Swaps in a minibinder against an epimerase/dehydratase protein

The target is an NAD-dependent epimerase/dehydratase domain-containing protein from Acidobacteriota.

Target sequence: MYPLSLRFFNVYGPRQDPSSPYSGVLSLFMKHLLARNSPTIFGDGEQSRDFTYVEDVAELCVKAAHARGVEGKMYNAGNGGRYTLNFLWNALQKMEGIRIPARYEAPRAGDVRHSQADISAAVAELGHAPRFSIEEGLRRTLEWYRREG

Starting binder sequence: MKLIELDKENVKKAKIYQKKLKDGRSFLLGIIVYSDGSREILVSKLKPEELKEQIKLFKELFKDAIEGGNIDIHFVEEDEDEEEEFIKIIFKLE

Predicted starting complex, target first:
């Protein structure tokens, strides 16, 4: 029996594994924010990404395990929105009440300028229903990092 | 049959989580973290007779993708909370 595959770009949220690698750009941004130093953005920062809060990921995994007729399929899963890296860095700075310019470097090979998952199949076949806005997810994640710091 | 296609050159980490359910079935999650931070999550809910082959399939998929890497199978006790809570616990461990 082949497993079902769920593909997420940029999962974020609280982390508890002390040996975990960075999960994506938001985790790095929050670490730099709390350390009061500049993150590095590869490109002009106007590239956009879909970000999925970890509780929405967990909820989808449960729904997928109960779904029928989906074995061996791959689903793009995400929030269905997109946000520029500049927007996200600015939003985090506002939440912390500081201003620290990001450092910009040349774009990396293979980076897409805009990425947004088409989640319609996951909605229709798995019952995917994201509940967390980027604002709420960022707030909860930053609060966790502040407690652990 | 359709095979899961891993982006093997960019796999950074992979782990297998298993929870044995009260009815004898198992919940099996394979979590792959790519170097760009994206994730792929392989989800299976298996009868007892399917588990051995599914773990073998996961190990083959991950072993080929991560040369020299460790593939750990994490067990959670049977009398823990429902499936949703198990998955939330896994993501707190990641």
């Amino acid at each position: 029996m082949y497993p079902l595959s769920l593909r997420f770009f940029n999962v974020y949220g609280p982390r508890q594994d002390p040996s975990s690698p960075y999960s994506g750009v938001l985790s790095l941004f929050m670490k730099h924010l709390l350390a009061r130093n500049s993150p590095t953005i590869f490109g002009d920062g106007e590239q956009s990404r879909d970000f999925t809060y970890v509780e929405d990921v967990a909820e989808l995994c449960v729904k997928a395990a109960h779904a029928r007729g989906v074995e061996g399929k791959m689903y793009n899963a995400g929030n269905g929105g997109r946000y520029t890296l500049n927007f996200l860095w600015n939003a985090l700075q506002k939440m912390e009440g500081i201003r620290i310019p990001a450092r910009y470097e040349a774009p990396r090979a293979g980076d897409v300028r805009h990425s947004q998952a088409d989640i319609s199949a996951a909605v229709a076949e798995l019952g995917h229903a994201p509940r967390f806005s980027i604002e709420e997810g960022l707030r909860r994640t930053l609060e966790w990092y502040r407690r652990e710091g | 049959m359709k095979l899961i296609e891993l982006d093997k050159e960019n796999v950074k980490k992979a782990k297998i989580y298993q929870k044995k359910l009260k009815d004898g079935r198992s919940f099996l999650l394979g979590i792959i973290v790519y170097s760009d931070g994206s994730r792929e999550i392989l989800v299976s809910k298996l009868k007892p007779e399917e588990l051995k082959e599914q773990i073998k399939l996961f190990k083959e998929l991950f072993k080929d993708a991560i040369e020299g890497g460790n593939i750990d199978i994490h067990f959670v006790e049977e009398d823990e909370d429902e499936e949703e809570e198990f998955i939330k616990i896994i993501f707190k461990l990641e």

All structures and outcomes here come from computational prediction, not measurement.

What happens when the starting binder, the first template, receives I31K/Q54E? Binder I31 has no steady target contact, while Q54 hydrogen-bonds to the backbone of target M1. The variant is predicted to bind far worse and cannot be placed reliably. Either new charge may disturb the fold or the interface.

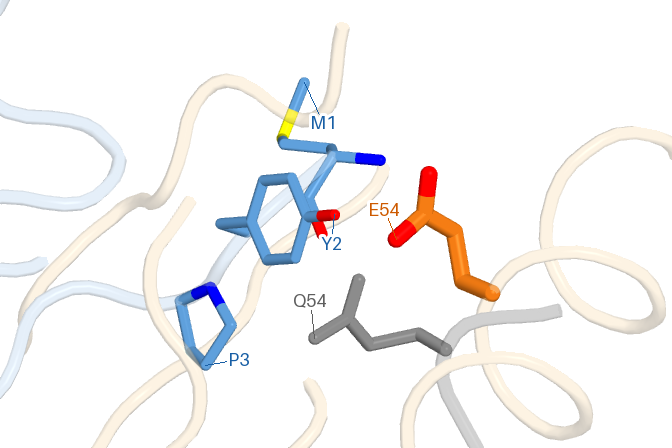
Q54E is overlaid on the earlier pose near target M1, Y2 and P3, with the old side chain gray, the new orange and target residues blue. Dashes in these pictures mark polar contacts in a single prediction; the discussion ignores those that don't recur across predictions.

How does M1W/R39Y/E83Y fare? Binder M1 touches target Y2, R39 pairs backbones with target F8 and touches target V11, and E83 hydrogen-bonds to target H66. Predicted binding is about the same, so the template stays. W1 loses its contact, Y83 meets target A58 and E59, and Y39 keeps both interactions, plausibly because backbone pairing does not require arginine.

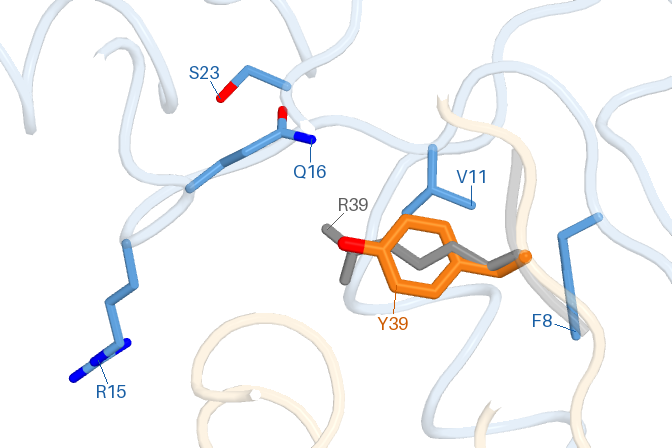
R39Y is shown near target F8 and V11.

What about R39K/Q54M, at the binder positions bonded to target F8 and M1? This variant is predicted to bind far worse, with no dependable pose. Methionine cannot replace glutamine's side-chain hydrogen bond, which may matter, though lysine could also contribute.

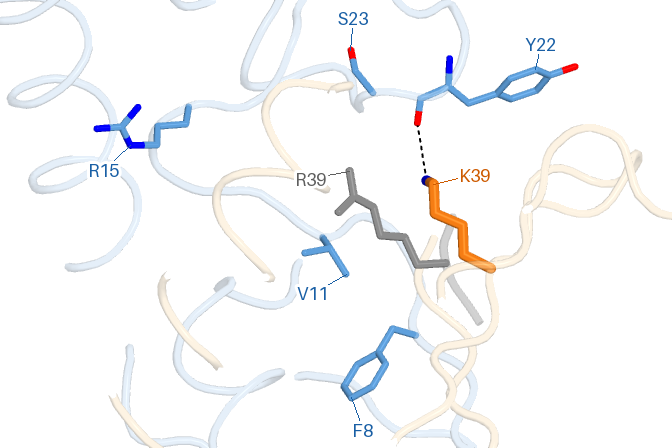
R39K is shown near target F8, V11 and R15.

What does R39E/V43P do to the binder's third strand? R39 and V43 pair backbones with target F8 and L4, and V43 also touches target A65. Predicted binding is far worse, and the placement uncertain. Proline lacks a backbone hydrogen-bond donor and glutamate reverses a charge, but their effects cannot be separated here.

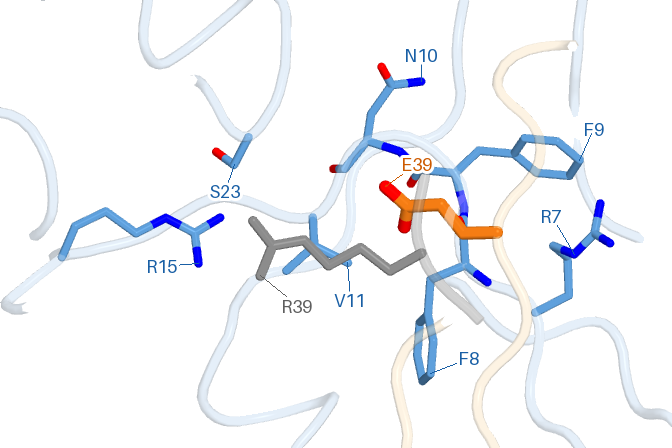
R39E is overlaid on the earlier pose near target F8, V11 and R15.

How does F27E/L42M/F91V compare? Binder F27 rests against target A65, L42 against target P3 and S5, and F91 against target V54 and V57. The variant is predicted to bind far worse, and no clear pose emerges. Altering three hydrophobic contacts together may sacrifice too much packing.

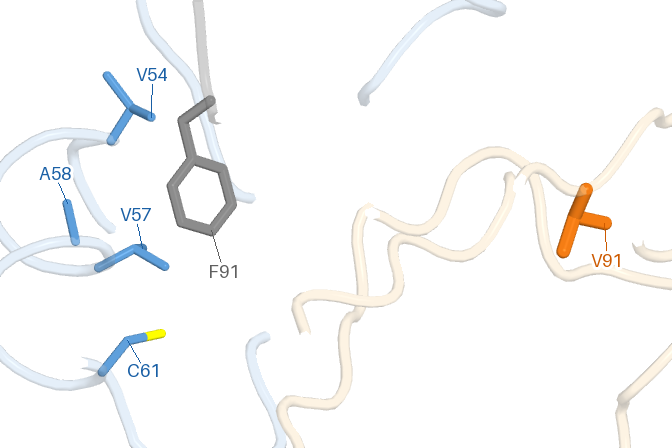
F91V is overlaid on the earlier pose near target V54 and V57.

What follows from K15H/I87L? Binder K15 has no steady target partner, while I87 touches target A58 and C61. Predicted binding is essentially unchanged, and the template is retained. L87 keeps both contacts, suggesting that either aliphatic shape fits, while H15 stays off the interface.

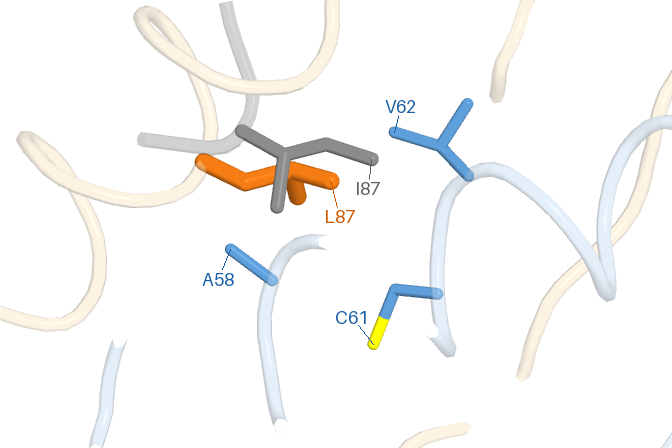
I87L is shown near target A58, C61 and V62.

And K88E/L93F? Binder K88 only grazes target A58, and L93 has no lasting contact. The variant is predicted to bind far worse and has no reliable placement. The old contacts do not explain this, although E88 might be repelled by the target helix carrying E55 and E59.

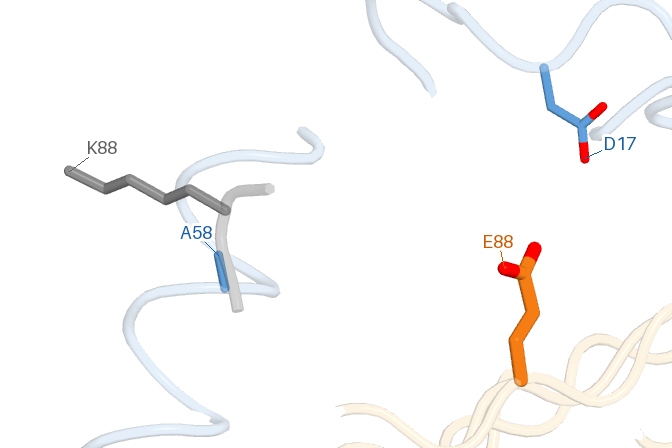
K88E is overlaid on the earlier pose near target D17 and A58.

What does V33L/E40Q change? Binder V33 lies off the interface, while E40 hydrogen-bonds to target S5 and forms a salt bridge with target R7. This variant is predicted to bind better and becomes the template. Q40 keeps the hydrogen bond, and target R7 now bonds to binder S38, so the salt bridge appears dispensable. L33 makes no steady target contact but could contribute through the fold.

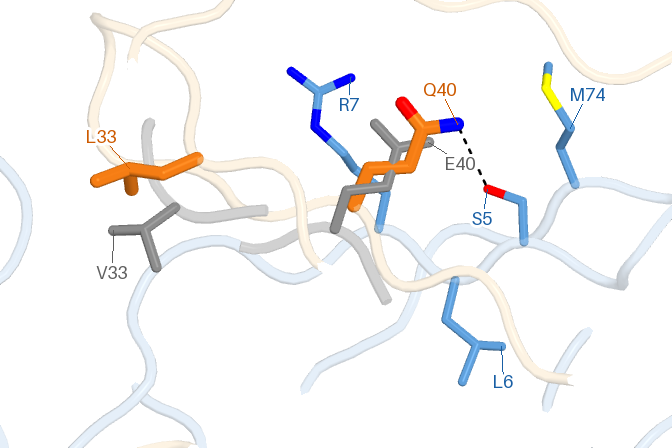
E40Q and V33L are shown with target S5, L6 and R7.

How does this template respond to K45A/I89L? Binder K45 touches target A65 and hydrogen-bonds to target H66, while I89 brushes target R15. Predicted binding holds level, so neither swap is kept. A45 still touches target A65, L89 has no steady partner, and binder R25 bonds to target H66, perhaps compensating for the lysine.

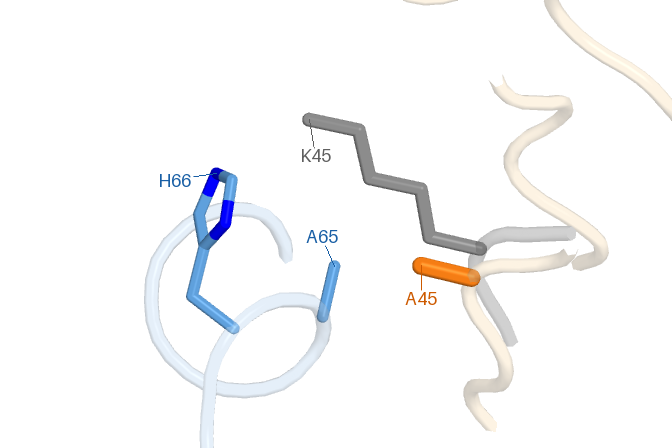
K45A is shown beside target A65 and H66.

What comes of F27Y/V43G/K88L? In this template, F27 touches target V62 and A65, V43 pairs with target L4 and touches target C61 and A65, and K88 touches target V54 and forms a salt bridge with target E55. The variant is predicted to bind far worse, with its pose unresolved. Glycine may loosen the strand and leucine cannot keep the salt bridge, but no single cause is isolated.

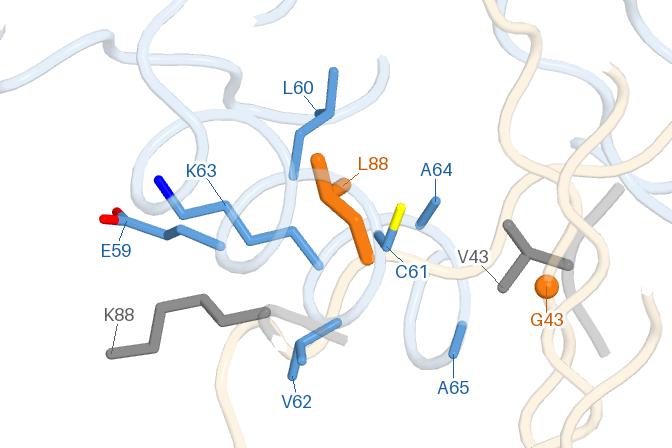
V43G and K88L are overlaid on the earlier pose with target C61, V62 and A65.

Where does S44R/E94Q lead? Binder S44 just reaches target P3, and E94 has no steady partner. Predicted to bind better, this variant becomes the template. R44 lies against target P3, probably helped by its length, and binder I4 gains a backbone bond to target G72. Q94 makes no steady contact, though removing a negative charge might also help.

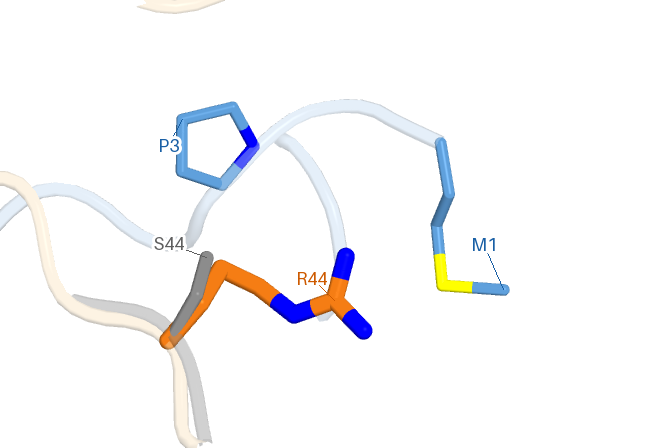
S44R is shown beside target M1 and P3.

What is the effect of V43P/L93E? Binder V43 touches target L4 and pairs with its backbone, while L93 remains off the interface. Predicted binding is about the same, and the template stands. E93 finds no partner, and P43 loses the backbone bond but meets target L6 and C61, which may compensate. The earlier R39E/V43P result may therefore reflect R39E, the combination or the different template.

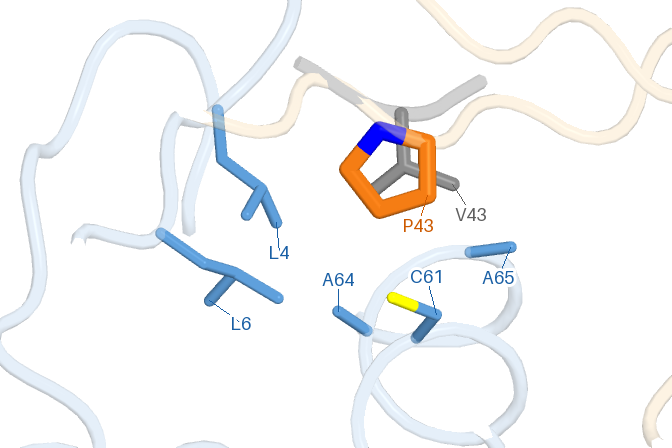
V43P is shown near target L4, L6 and C61.

How does L33V/E83L/F91L turn out? Binder L33 has no steady target contact, E83 touches target V62 and bonds to target H66, and F91 touches target V11, V54 and V57. The variant is predicted to bind worse. L83 loses the hydrogen bond, and L91 trades target V11 for target A58. Either change, or the reversion at position 33, could be responsible.

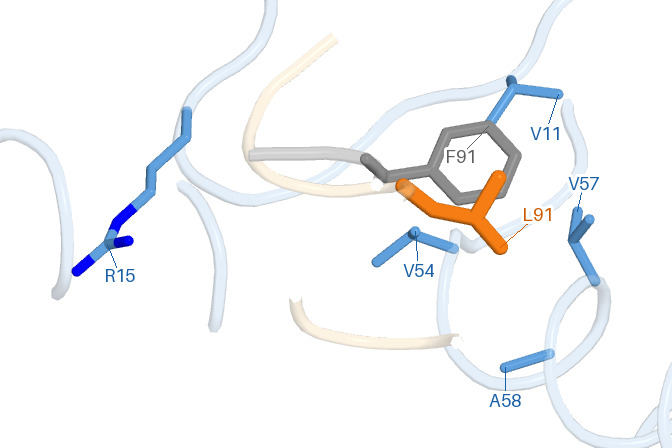
F91L is shown near target V11, V54, V57 and A58.

What happens with I4V/E5L in the binder's opening loop? I4 touches target Y2 and S5 and pairs backbones with target G72, while E5 skims target M74. Predicted binding is worse. V4 only grazes target M74 and L5 has no steady partner, suggesting that the loop settles less snugly, even though binder L6 gains contacts.

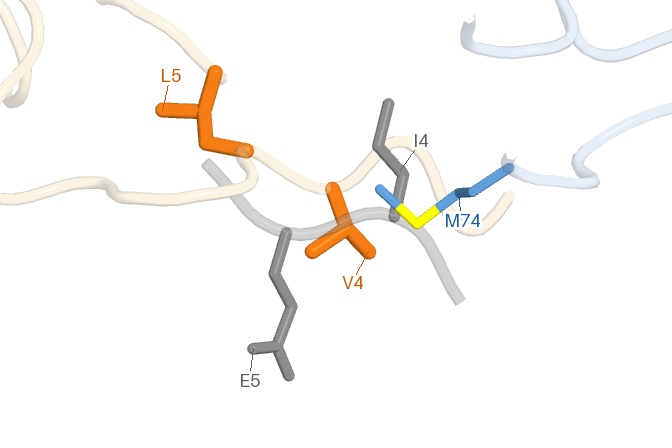
I4V and E5L are shown near target M74, with the old binder overlaid on the new pose.

What about F58N/F91G? Binder F58 covers target P3, and F91 covers target V11, V54 and V57. This variant is predicted to bind far worse. The pose shifts, N58 loses its contact, and G91 only brushes the target. Removing both rings probably loosens two separate hydrophobic anchors.

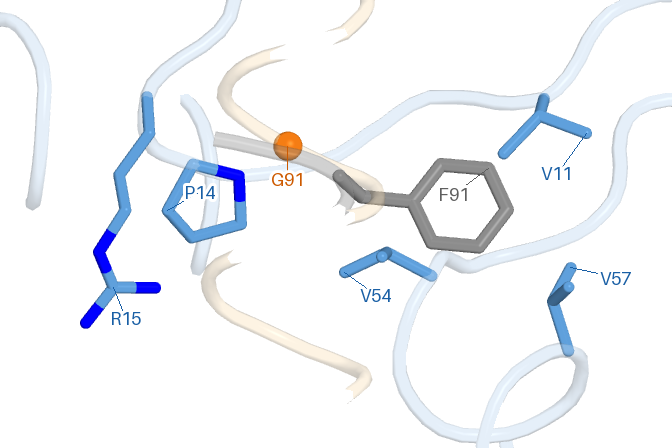
F91G is shown near target V11, P14, V54 and V57.

How does D36Q/F91L compare? Binder D36 lightly touches target R7, and F91 again meets target V11, V54 and V57. The variant is predicted to bind worse. Q36 keeps its marginal contact, while L91 loses target V11. Both F91L variants share that loss, which suggests that the ring's reach matters, although neither tests the swap alone.

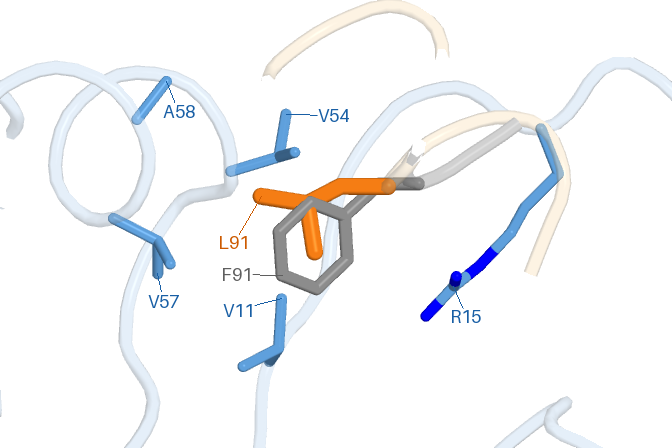
F91L is shown near target V11, V54 and V57.

What does K13Y/E84D bring? Binder K13 has no steady partner, while E84 lies against target A58, E59 and V62, close to the like charge of target E59. Predicted binding is worse. Y13 reaches target Y22, but D84 loses its contacts and binder E83 lets go of target V62 and H66. Aspartate, shorter and less suited to helices, may unsettle the binder's second helix.

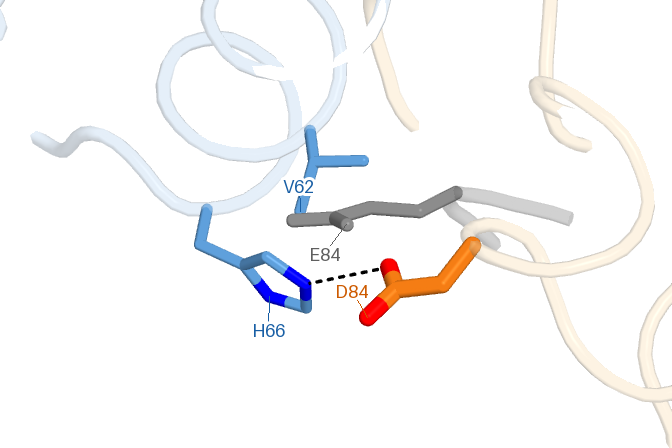
E84D is shown near target V62 and H66, with the old binder overlaid on the new pose.

What results from L29I/K45V/F86L? Binder K45 touches target H66, while L29 and F86 have no steady target contact. The variant is predicted to bind better and becomes the template. V45 touches target A65 and H66 and forms a backbone bond with the former, L86 meets target A58 and C61, and I29 stays off the interface. Valine may favor longer strand pairing and leucine may reseat the helix, but neither can take sole credit.

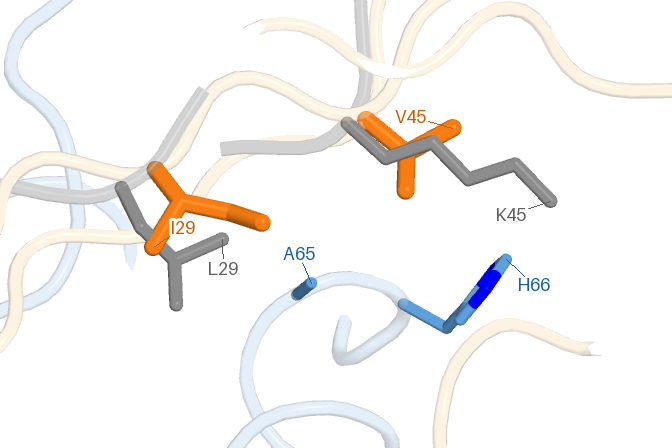
K45V and L29I are shown with target A65 and H66.

The best design overall carries L29I/V33L/E40Q/S44R/K45V/F86L/E94Q. It is predicted to bind far better than the start, and its interface is modelled with confidence.

Final binder sequence: MKLIELDKENVKKAKIYQKKLKDGRSFLIGIILYSDGSRQILVRVLKPEELKEQIKLFKELFKDAIEGGNIDIHFVEEDEDEEEELIKIIFKLQ

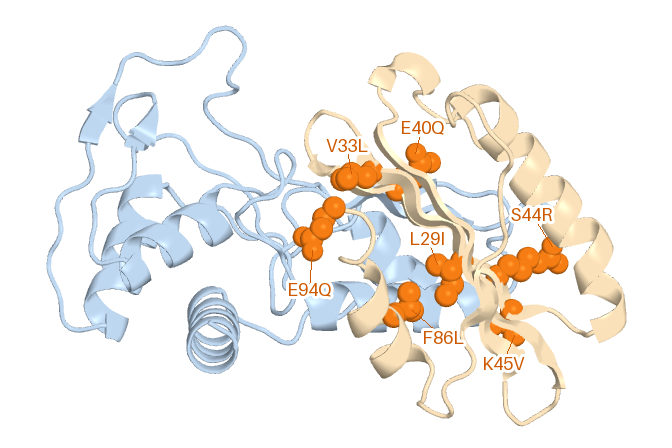
The whole final complex shows the target in pale blue and the binder in pale orange, with side chains that differ from the start as orange spheres.

The predictions favor a binder whose third strand pairs with the target's backbone, joining binder positions 39, 41, 43 and 45 to target F8, L6, L4 and A65. Hydrophobic side chains suit positions 41 to 43 and 45. The favored combinations also place a neutral hydrogen-bonding residue at 40, facing target S5, and a long side chain at 44, over target P3.

On one flank, the predictions favor hydrophobic binder residues I4, L57, F58 and L61 around target Y2 and P3. On the other, they favor aliphatic binder residues at 86, 87 and 90 against the target helix from V54 to C61, with a phenylalanine at 91 reaching target V11.

Changes to avoid, judging from combined swaps, include shrinking binder I4, F58, E84 or F91, replacing F27, Q54 or K88, and introducing lysine at 31, glutamate or lysine at 39, or glycine at 43. Each appears only in variants predicted to bind worse.